The surface this nanobody covers on holo-[acyl-carrier-protein] synthase from Eubacteriales is mostly helical, with adjoining loops and a little strand. It mixes hydrophobic side chains with polar and charged ones. All the structures and outcomes here come from computation, and none has been measured in an experiment.

The target: MYPGVDVIEIERVEQAFKRQPKLVERLFTERECKALKGKAVQSYAARFAGKEAILKTLGSELPGLSWHDIEILTNPSGEPIVYLSSRAMAKVSVRGGSQVRVSLSHNRTQAMAFAILT

The starting nanobody: QVQLVETGGGLVQPGGSLRLSCTASGFTLSNYEENWVRQAPGKGLEWLSGIDDGSGRTYYADSVKGRFTISRDNAKNTLYLQMNSLQPDDTAVYFCARDRPGKLLGPPDYWGQGTQVTVSS

In silico complex, binder last:
């Protein structure tokens, strides 16, 4: 199994969204945008940290994947659920795994995520 | 030596069209996310449009959506901005810019020198 972790400053996320108004759509799928609508910037930052952490479990920084290949949604109990595209899932299989799970957290200034490929 | 060079600016009448080109050297455009940004006289930078690396998905600021079209020709390693229905307030220096690898949240790491677009009667 392979771990991945990411920490990001929430202010960086805020500044980036101001600089590029469509950045949210660039990072997040339509389903993710719908789920995040109306939430504080901390929630967006945690989801992005989650995508970064998941990429690190794949042993690759970005080659051959885009941000929409990794989708993090929530089940009714609030647990984050990872959905991977076919090409992202292929990278999981190359590493001998079958799924990726993620945990998200934030405080006032930072968002963080831990992911594990199993 | 990463380099971006914009061409295609000029003087155009209101309602006219221009196509800007941005030729990249020292890197492959399709491996990066790219943007068009402009700066009008006495104003700050305004993000206009972006294109993703692998997917080629495109994005537009509300101010230019429907009038401007970003595209990329991977064989020529060239980014384009087709600008239609130009108005005087589109007058600006136009830049192409590359995002840092895997750092879409950060500012672009390489910029072209810019090309002037002037829209006036």
């Amino acid at each position: 199994m392979y771990p991945g972790v990411d920490v990001i400053e929430i202010e960086r996320v805020e500044q980036a969204f101001k600089r590029q108004p469509k950045l949210v759509e660039r990072l997040f799928t339509e389903r993710e945008c719908k789920a995040l609508k109306g939430k504080a910037v901390q929630s967006y930052a945690a989801r992005f940290a989650g995508k970064e952490a998941i990429l690190k479990t794949l042993g690759s920084e970005l080659p051959g994947l885009s941000w929409h290949d990794i989708e993090i949604l929530t089940n009714p109990s609030g647990e984050p659920i990872v959905y991977l595209s076919s090409r992202a899932m292929a990278k999981v299989s190359v590493r001998g795994g079958s799924q990726v799970r993620v945990s998200l957290s934030h405080n006032r200034t930072q968002a963080m995520a831990f992911a594990i490929l199993t | 030596q990463v380099q971006l060079v914009e061409t295609g600016g000029g003087l155009v009448q209101p309602g006219g069209s221009l196509r800007l080109s941005c030729t990249a050297s020292g890197f492959t455009l399709s491996n990066y996310e790219e943007n068009w940004v402009r700066q009008a006289p006495g104003k700050g930078l305004e993000w206009l449009s972006g294109i993703d690396d692998g997917s080629g998905r495109t994005y537009y600021a509300d101010s230019v959506k429907g009038r401007f079209t970003i595209s990329r020709d991977n064989a020529k390693n060239t980014l384009y901005l087709q600008m239609n229905s130009l108005q005087p307030d589109d007058t600006a220096v136009y830049f192409c810019a590359r995002d840092r690898p895997g750092k879409l949240l950060g500012p672009p790491d390489y910029w072209g020198q810019g090309t002037q677009v002037t829209v006036s009667s």

Residues are numbered sequentially along each chain, without an antibody numbering scheme. Each round makes substitutions in the template, the best nanobody so far.

Round 1. Do Tyr59 to Glu and Leu105 to Asp tend to improve or spoil binding?

Result: They spoil predicted binding badly. In the template, Tyr59 in CDR2 rests against target Glu25 and Arg26, while Leu105 in CDR3 sits among target Ile8, Ala16 and Phe48. The variant cannot be placed reliably. Burying a charge in that hydrophobic patch is plausibly costly, though either substitution could be responsible.

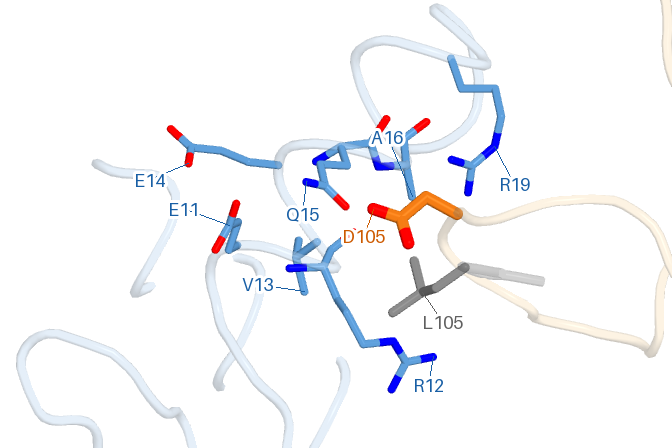
Leu105 to Asp, laid onto the earlier design's pose near target Arg12, Ala16 and Arg19, with the old side chain gray, the new one orange and target residues blue. In every panel, a dashed line is a polar contact in that particular model; the discussion ignores those that don't recur across predictions.

Round 2. Are Gly50 to Leu and Asp52 to Ser positive, negative or null for affinity?

Result: Strongly negative, by prediction. In the template's CDR2, Gly50 grazes target Arg26 and Asp52 forms a salt bridge with it. Crowding or lost charge could explain the drop, but no dependable pose emerges to tell us.

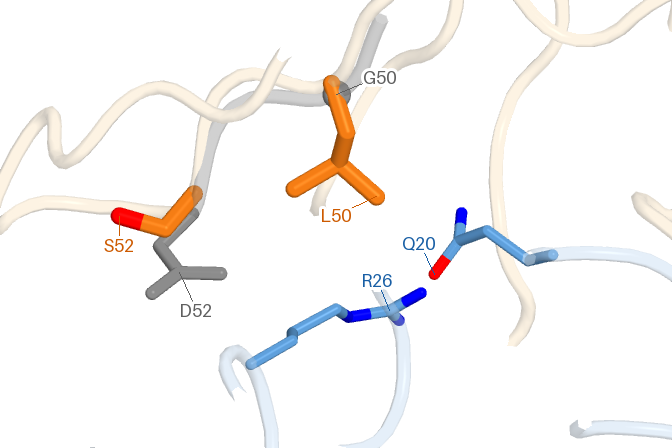
Gly50 to Leu and Asp52 to Ser, with target Gln20 and Arg26.

Round 3. How does a binder with Gly102 to Arg and Leu104 to Pro compare with the template?

Result: It probably outperforms it, and becomes the new template. In CDR3, Arg102 leans on target Leu62, which glycine only brushes. Pro104 keeps leucine's contact with target Leu27 and trades target Leu23 and Arg26 for Phe48 and Trp67, aromatic partners that may suit its ring. In CDR1, Glu33 gains a salt bridge to target Arg26 as Glu34 loses its backbone hydrogen bond there. Neither substitution can claim the credit alone.

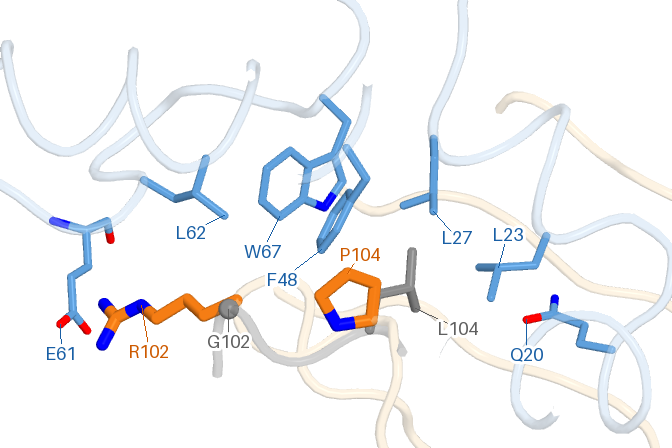
Gly102 to Arg and Leu104 to Pro, with target Leu27, Phe48, Leu62 and Trp67.

Round 4. What do Asp53 to Ser and Gly54 to Val do to binding?

Result: They enhance predicted binding, and both are kept. Neither residue at CDR2 position 53 makes a lasting contact, but Val54 reaches target Gly64, which may add useful packing. Binder Arg102 also gains a hydrogen bond to the backbone of target Ser60.

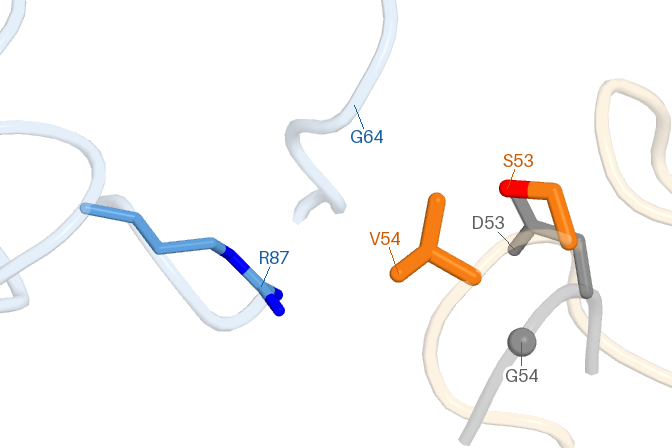
Asp53 to Ser and Gly54 to Val, with target Gly64 and Arg87.

Round 5. Does Gly106 to Asp strengthen, weaken or preserve binding?

Result: It strengthens it greatly, by this computed estimate, and joins the template. This CDR3 position retains its backbone hydrogen bond to target Arg19 and adds a salt bridge to target Arg12, the likely source of the gain. Nearby, binder Pro101 gains a backbone hydrogen bond to target Trp67, and binder Pro107 settles against target Arg19.

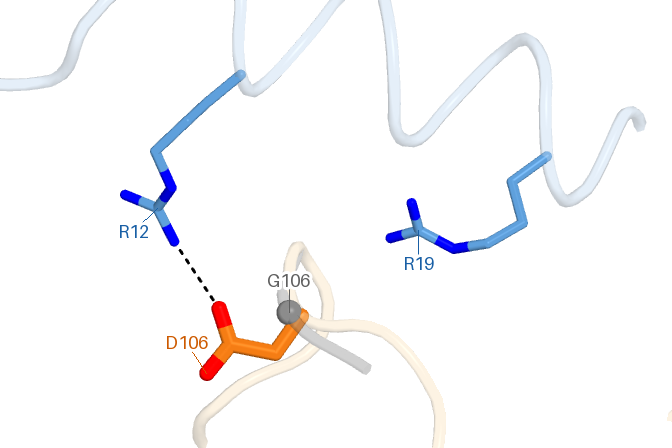
Gly106 to Asp, with target Arg12 and Arg19.

Round 6. Do Leu105 to Gln and Pro107 to Trp tend to improve or spoil binding?

Result: They tend to spoil modelled binding. Leu105 contacts target Ile8, Arg12, Val13, Ala16 and Phe48, whereas glutamine lets go of Val13 and Ala16. Trp107 lies against target Arg19, as proline does. A polar amide may fit the greasy patch poorly, although tryptophan could share the blame.

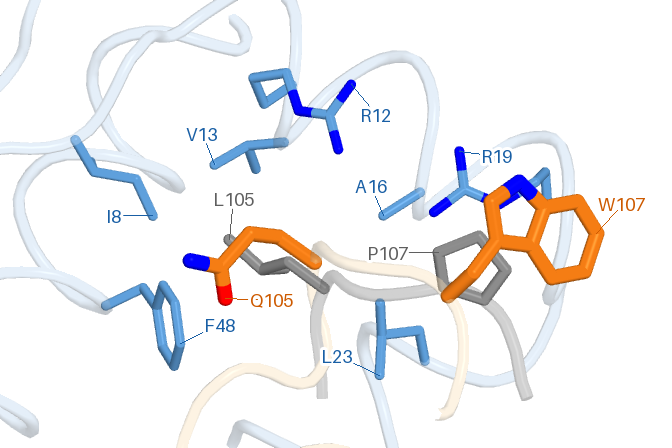
Leu105 to Gln and Pro107 to Trp, with target Ile8, Val13, Ala16, Arg19 and Phe48.

Round 7. Is Leu105 to Met positive, negative or null for affinity?

Result: Null, by prediction, so leucine stays. Methionine covers much the same patch, exchanging target Arg12 for Phe17, which suggests that hydrophobic character matters more than exact shape. Binder Pro101 loses its hydrogen bond without evident cost.

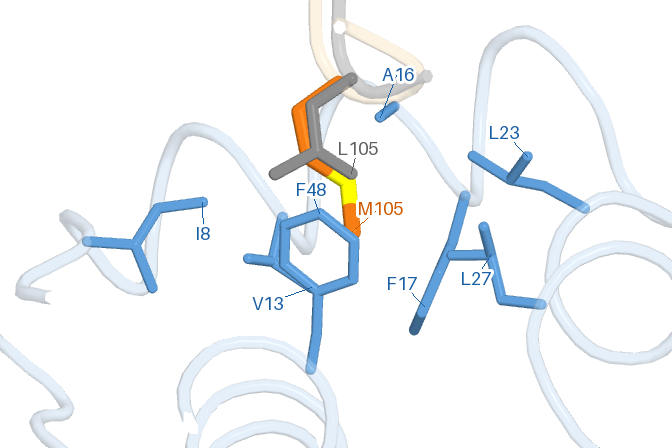
Leu105 to Met, with target Ile8, Val13, Phe17 and Phe48.

Round 8. How does a binder with Glu33 to Asp and Pro108 to Phe compare with the template?

Result: It probably underperforms it. The shorter Asp33 still pairs with target Arg26, but binder Asp52 loses its bridge, hinting at a disturbed arrangement around the arginine. In CDR3, Phe108 merely brushes target Gln20, where proline has no stable contact.

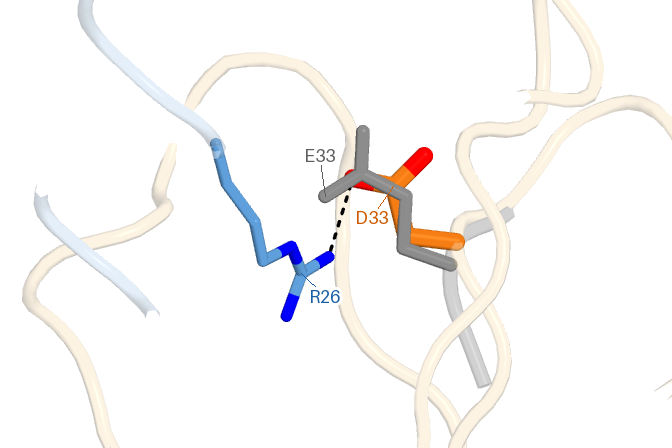
Glu33 to Asp, with target Arg26.

Round 9. What does Asp99 to Pro do to binding?

Result: It severely impairs predicted binding. Asp99 in CDR3 only skims target Gln20 and Arg26, and proline holds neither. Despite some new packing elsewhere, binder Trp47 loses target Gln20, binder Tyr59 loses target Glu25, and the Asp52 bridge breaks. Proline may distort the loop, besides removing a negative charge near the arginine.

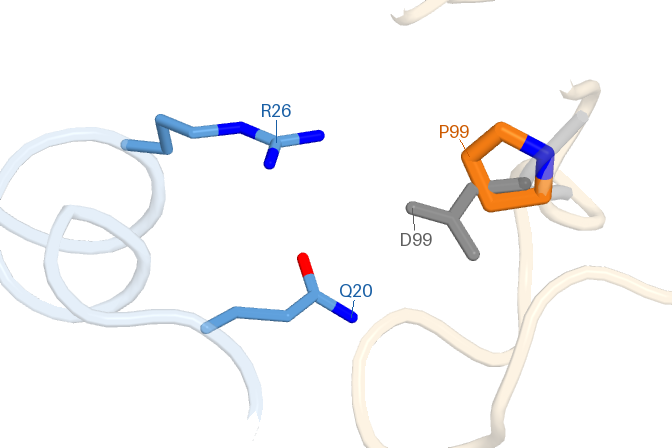
Asp99 to Pro, with target Gln20 and Arg26.

Round 10. Do Val54 to Ala and Pro107 to Glu strengthen, weaken or preserve binding?

Result: They are expected to weaken it. Ala54 still meets target Gly64, and Glu107 still meets target Arg19. Binder Pro101 loses its hydrogen bond, but round 7 tolerates that, so the contacts leave this drop unexplained.

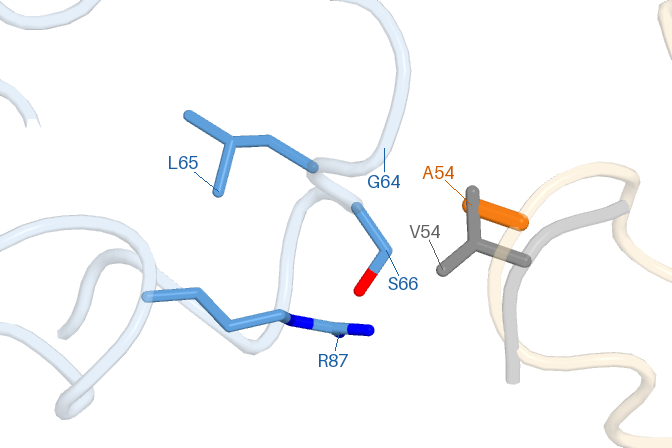
Val54 to Ala, with target Gly64, Leu65 and Ser66.

Round 11. Do Asn35 to Ser and Arg57 to Lys tend to improve or spoil binding?

Result: Neither, in the prediction, and the template stands. Ser35 in CDR1 gives up a hydrogen bond to target Arg26, and Lys57 in CDR2 gives up packing against target His68. Both contacts appear dispensable.

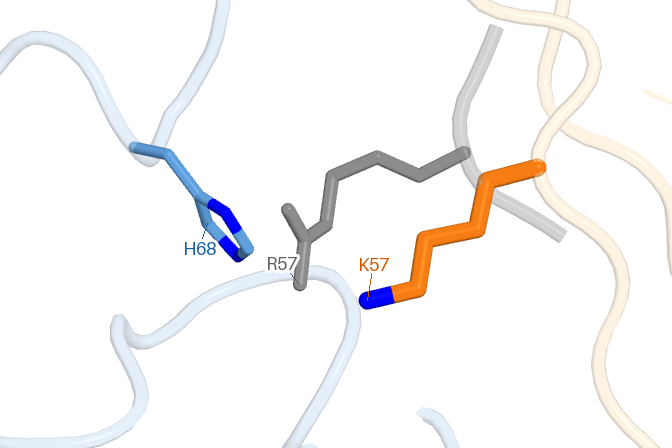
Arg57 to Lys, with target His68.

Round 12. Are Tyr59 to Glu and Arg102 to His positive, negative or null for affinity?

Result: Strongly negative, as modelled. Tyr59 spans target Lys22, Glu25 and Arg26, while glutamate keeps only Lys22. His102 shifts the hydrogen bond from the backbone of target Ser60 to that of Leu62, and binder Asp52 loses its bridge. Both variants carrying Glu59 fare very poorly, suggesting that the broad ring matters, though neither isolates it.

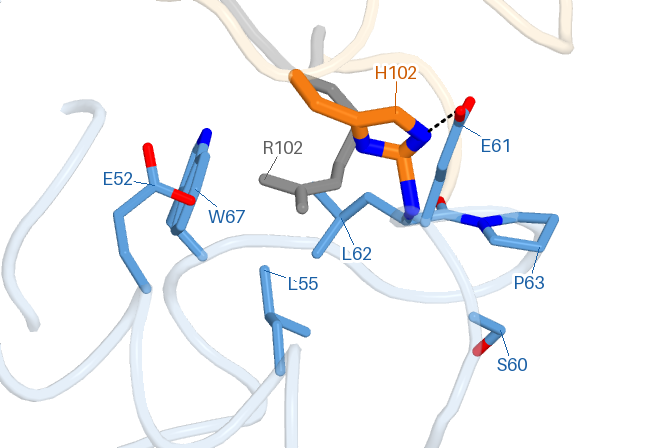
Arg102 to His, with target Ser60, Glu61 and Leu62.

Round 13. How does a binder with Glu34 to Met and Pro107 to Glu compare with the template?

Result: It probably matches it, and is not carried forward. Met34 turns a glancing contact with target Arg26 into a backbone hydrogen bond, while Glu107 stays against target Arg19. Either Glu107 is harmless and Ala54 drives the drop in round 10, or Met34 compensates here.

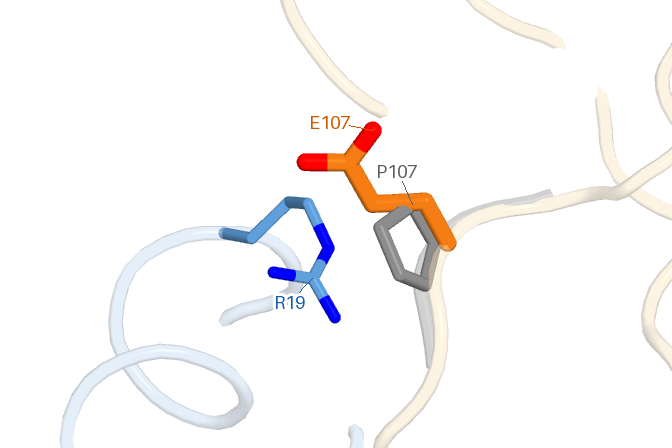
Pro107 to Glu, with target Arg19.

Round 14. What does Pro104 to Ile do to binding?

Result: It impairs predicted binding. Isoleucine keeps target Leu27 and Trp67 but swaps Phe48 for Leu23, and neighbouring binder Leu105 slips away from target Arg12 and Val13. Proline's rigidity may help seat both binder residues.

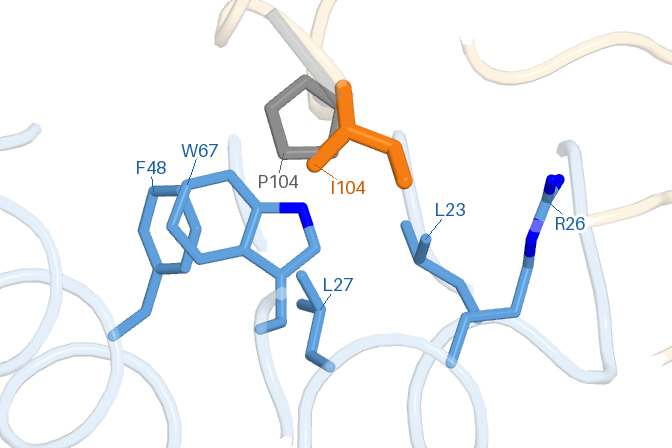
Pro104 to Ile, with target Leu23, Leu27, Phe48 and Trp67.

Round 15. Does Val54 to Met strengthen, weaken or preserve binding?

Result: It preserves it, by this computed estimate, and valine stays. Methionine loses touch with target Gly64, while binder Arg102 picks up target Glu61. That particular valine contact therefore seems optional.

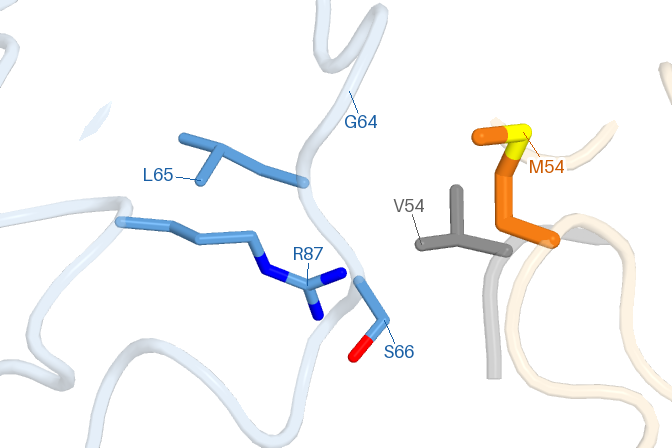
Val54 to Met, with target Gly64, Ser66 and Arg87.

Round 16. Do Ile51 to Val and Asp52 to Asn tend to improve or spoil binding?

Result: They seem to do neither in the model, so the template is unchanged. Val51 in CDR2 loses a backbone hydrogen bond to target Arg26, and Asn52 loses the salt bridge, only grazing target Ser66. Losing that bridge is thus unlikely to explain the earlier drops by itself.

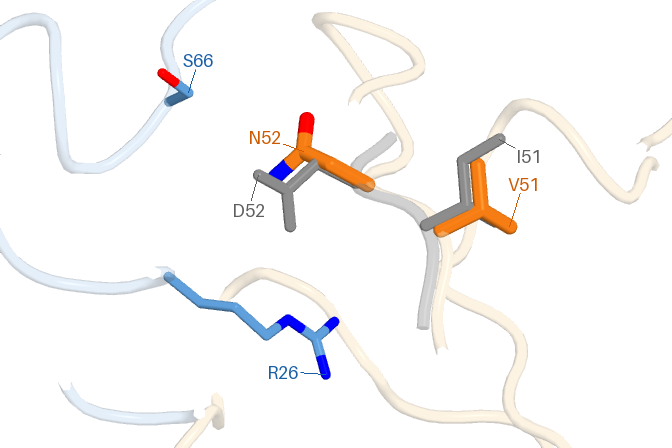
Ile51 to Val and Asp52 to Asn, with target Arg26 and Ser66.

Round 17. Are Asp52 to Phe and Pro107 to Asp positive, negative or null for affinity?

Result: Strongly negative, by prediction. Phe52 replaces the bridge to target Arg26 with packing, while Asp107 turns packing against target Arg19 into a salt bridge. Since Asn52 is tolerated, the ring's bulk is a likelier problem than lost charge, though Asp107 may also contribute.

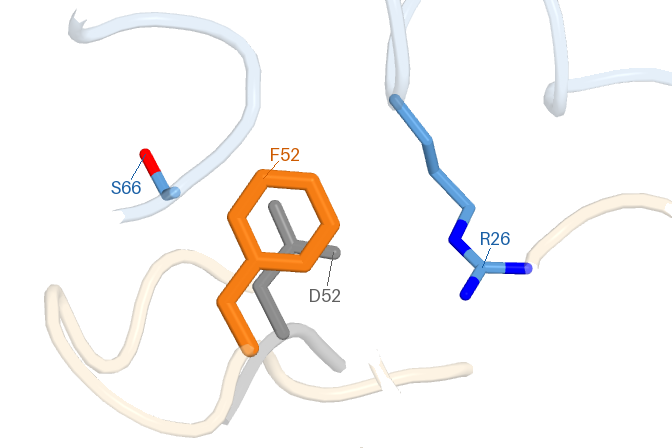
Asp52 to Phe, with target Arg26 and Ser66.

The best design overall is the template from round 5, predicted to bind far better than the start and with a confidently modelled interface. It carries Asp53 to Ser, Gly54 to Val, Gly102 to Arg, Leu104 to Pro and Gly106 to Asp.

Its sequence: QVQLVETGGGLVQPGGSLRLSCTASGFTLSNYEENWVRQAPGKGLEWLSGIDSVSGRTYYADSVKGRFTISRDNAKNTLYLQMNSLQPDDTAVYFCARDRPRKPLDPPDYWGQGTQVTVSS

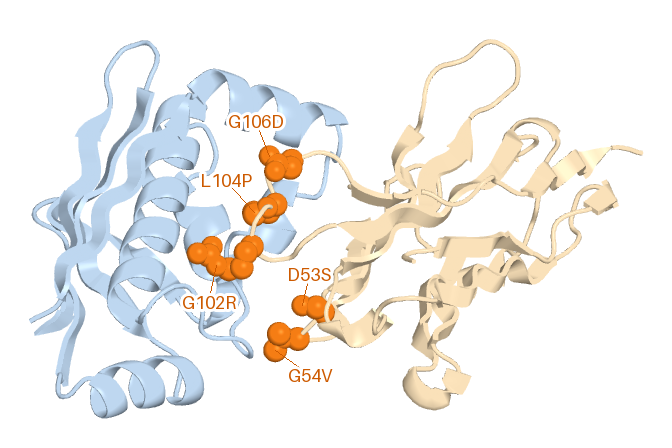
The final complex, with the target pale blue, the binder pale orange and side chains that differ from the start as orange spheres.

For this target, the predictions favor a CDR3 with proline at 104 against target Leu27, Phe48 and Trp67, a hydrophobic leucine or methionine at 105 in the patch around target Ile8, and aspartate at 106 to pair with target Arg12. Around target Arg26, they favor keeping binder Glu33, Tyr59 and Asp99, with aspartate or asparagine at 52. Binder positions 35, 51 and 57 accept conservative changes. The predictions argue against proline at 99 and isoleucine at 104 and, on the less certain evidence of paired substitutions, against polar side chains at 105, glutamate at 59 and extra bulk at 50 or 52.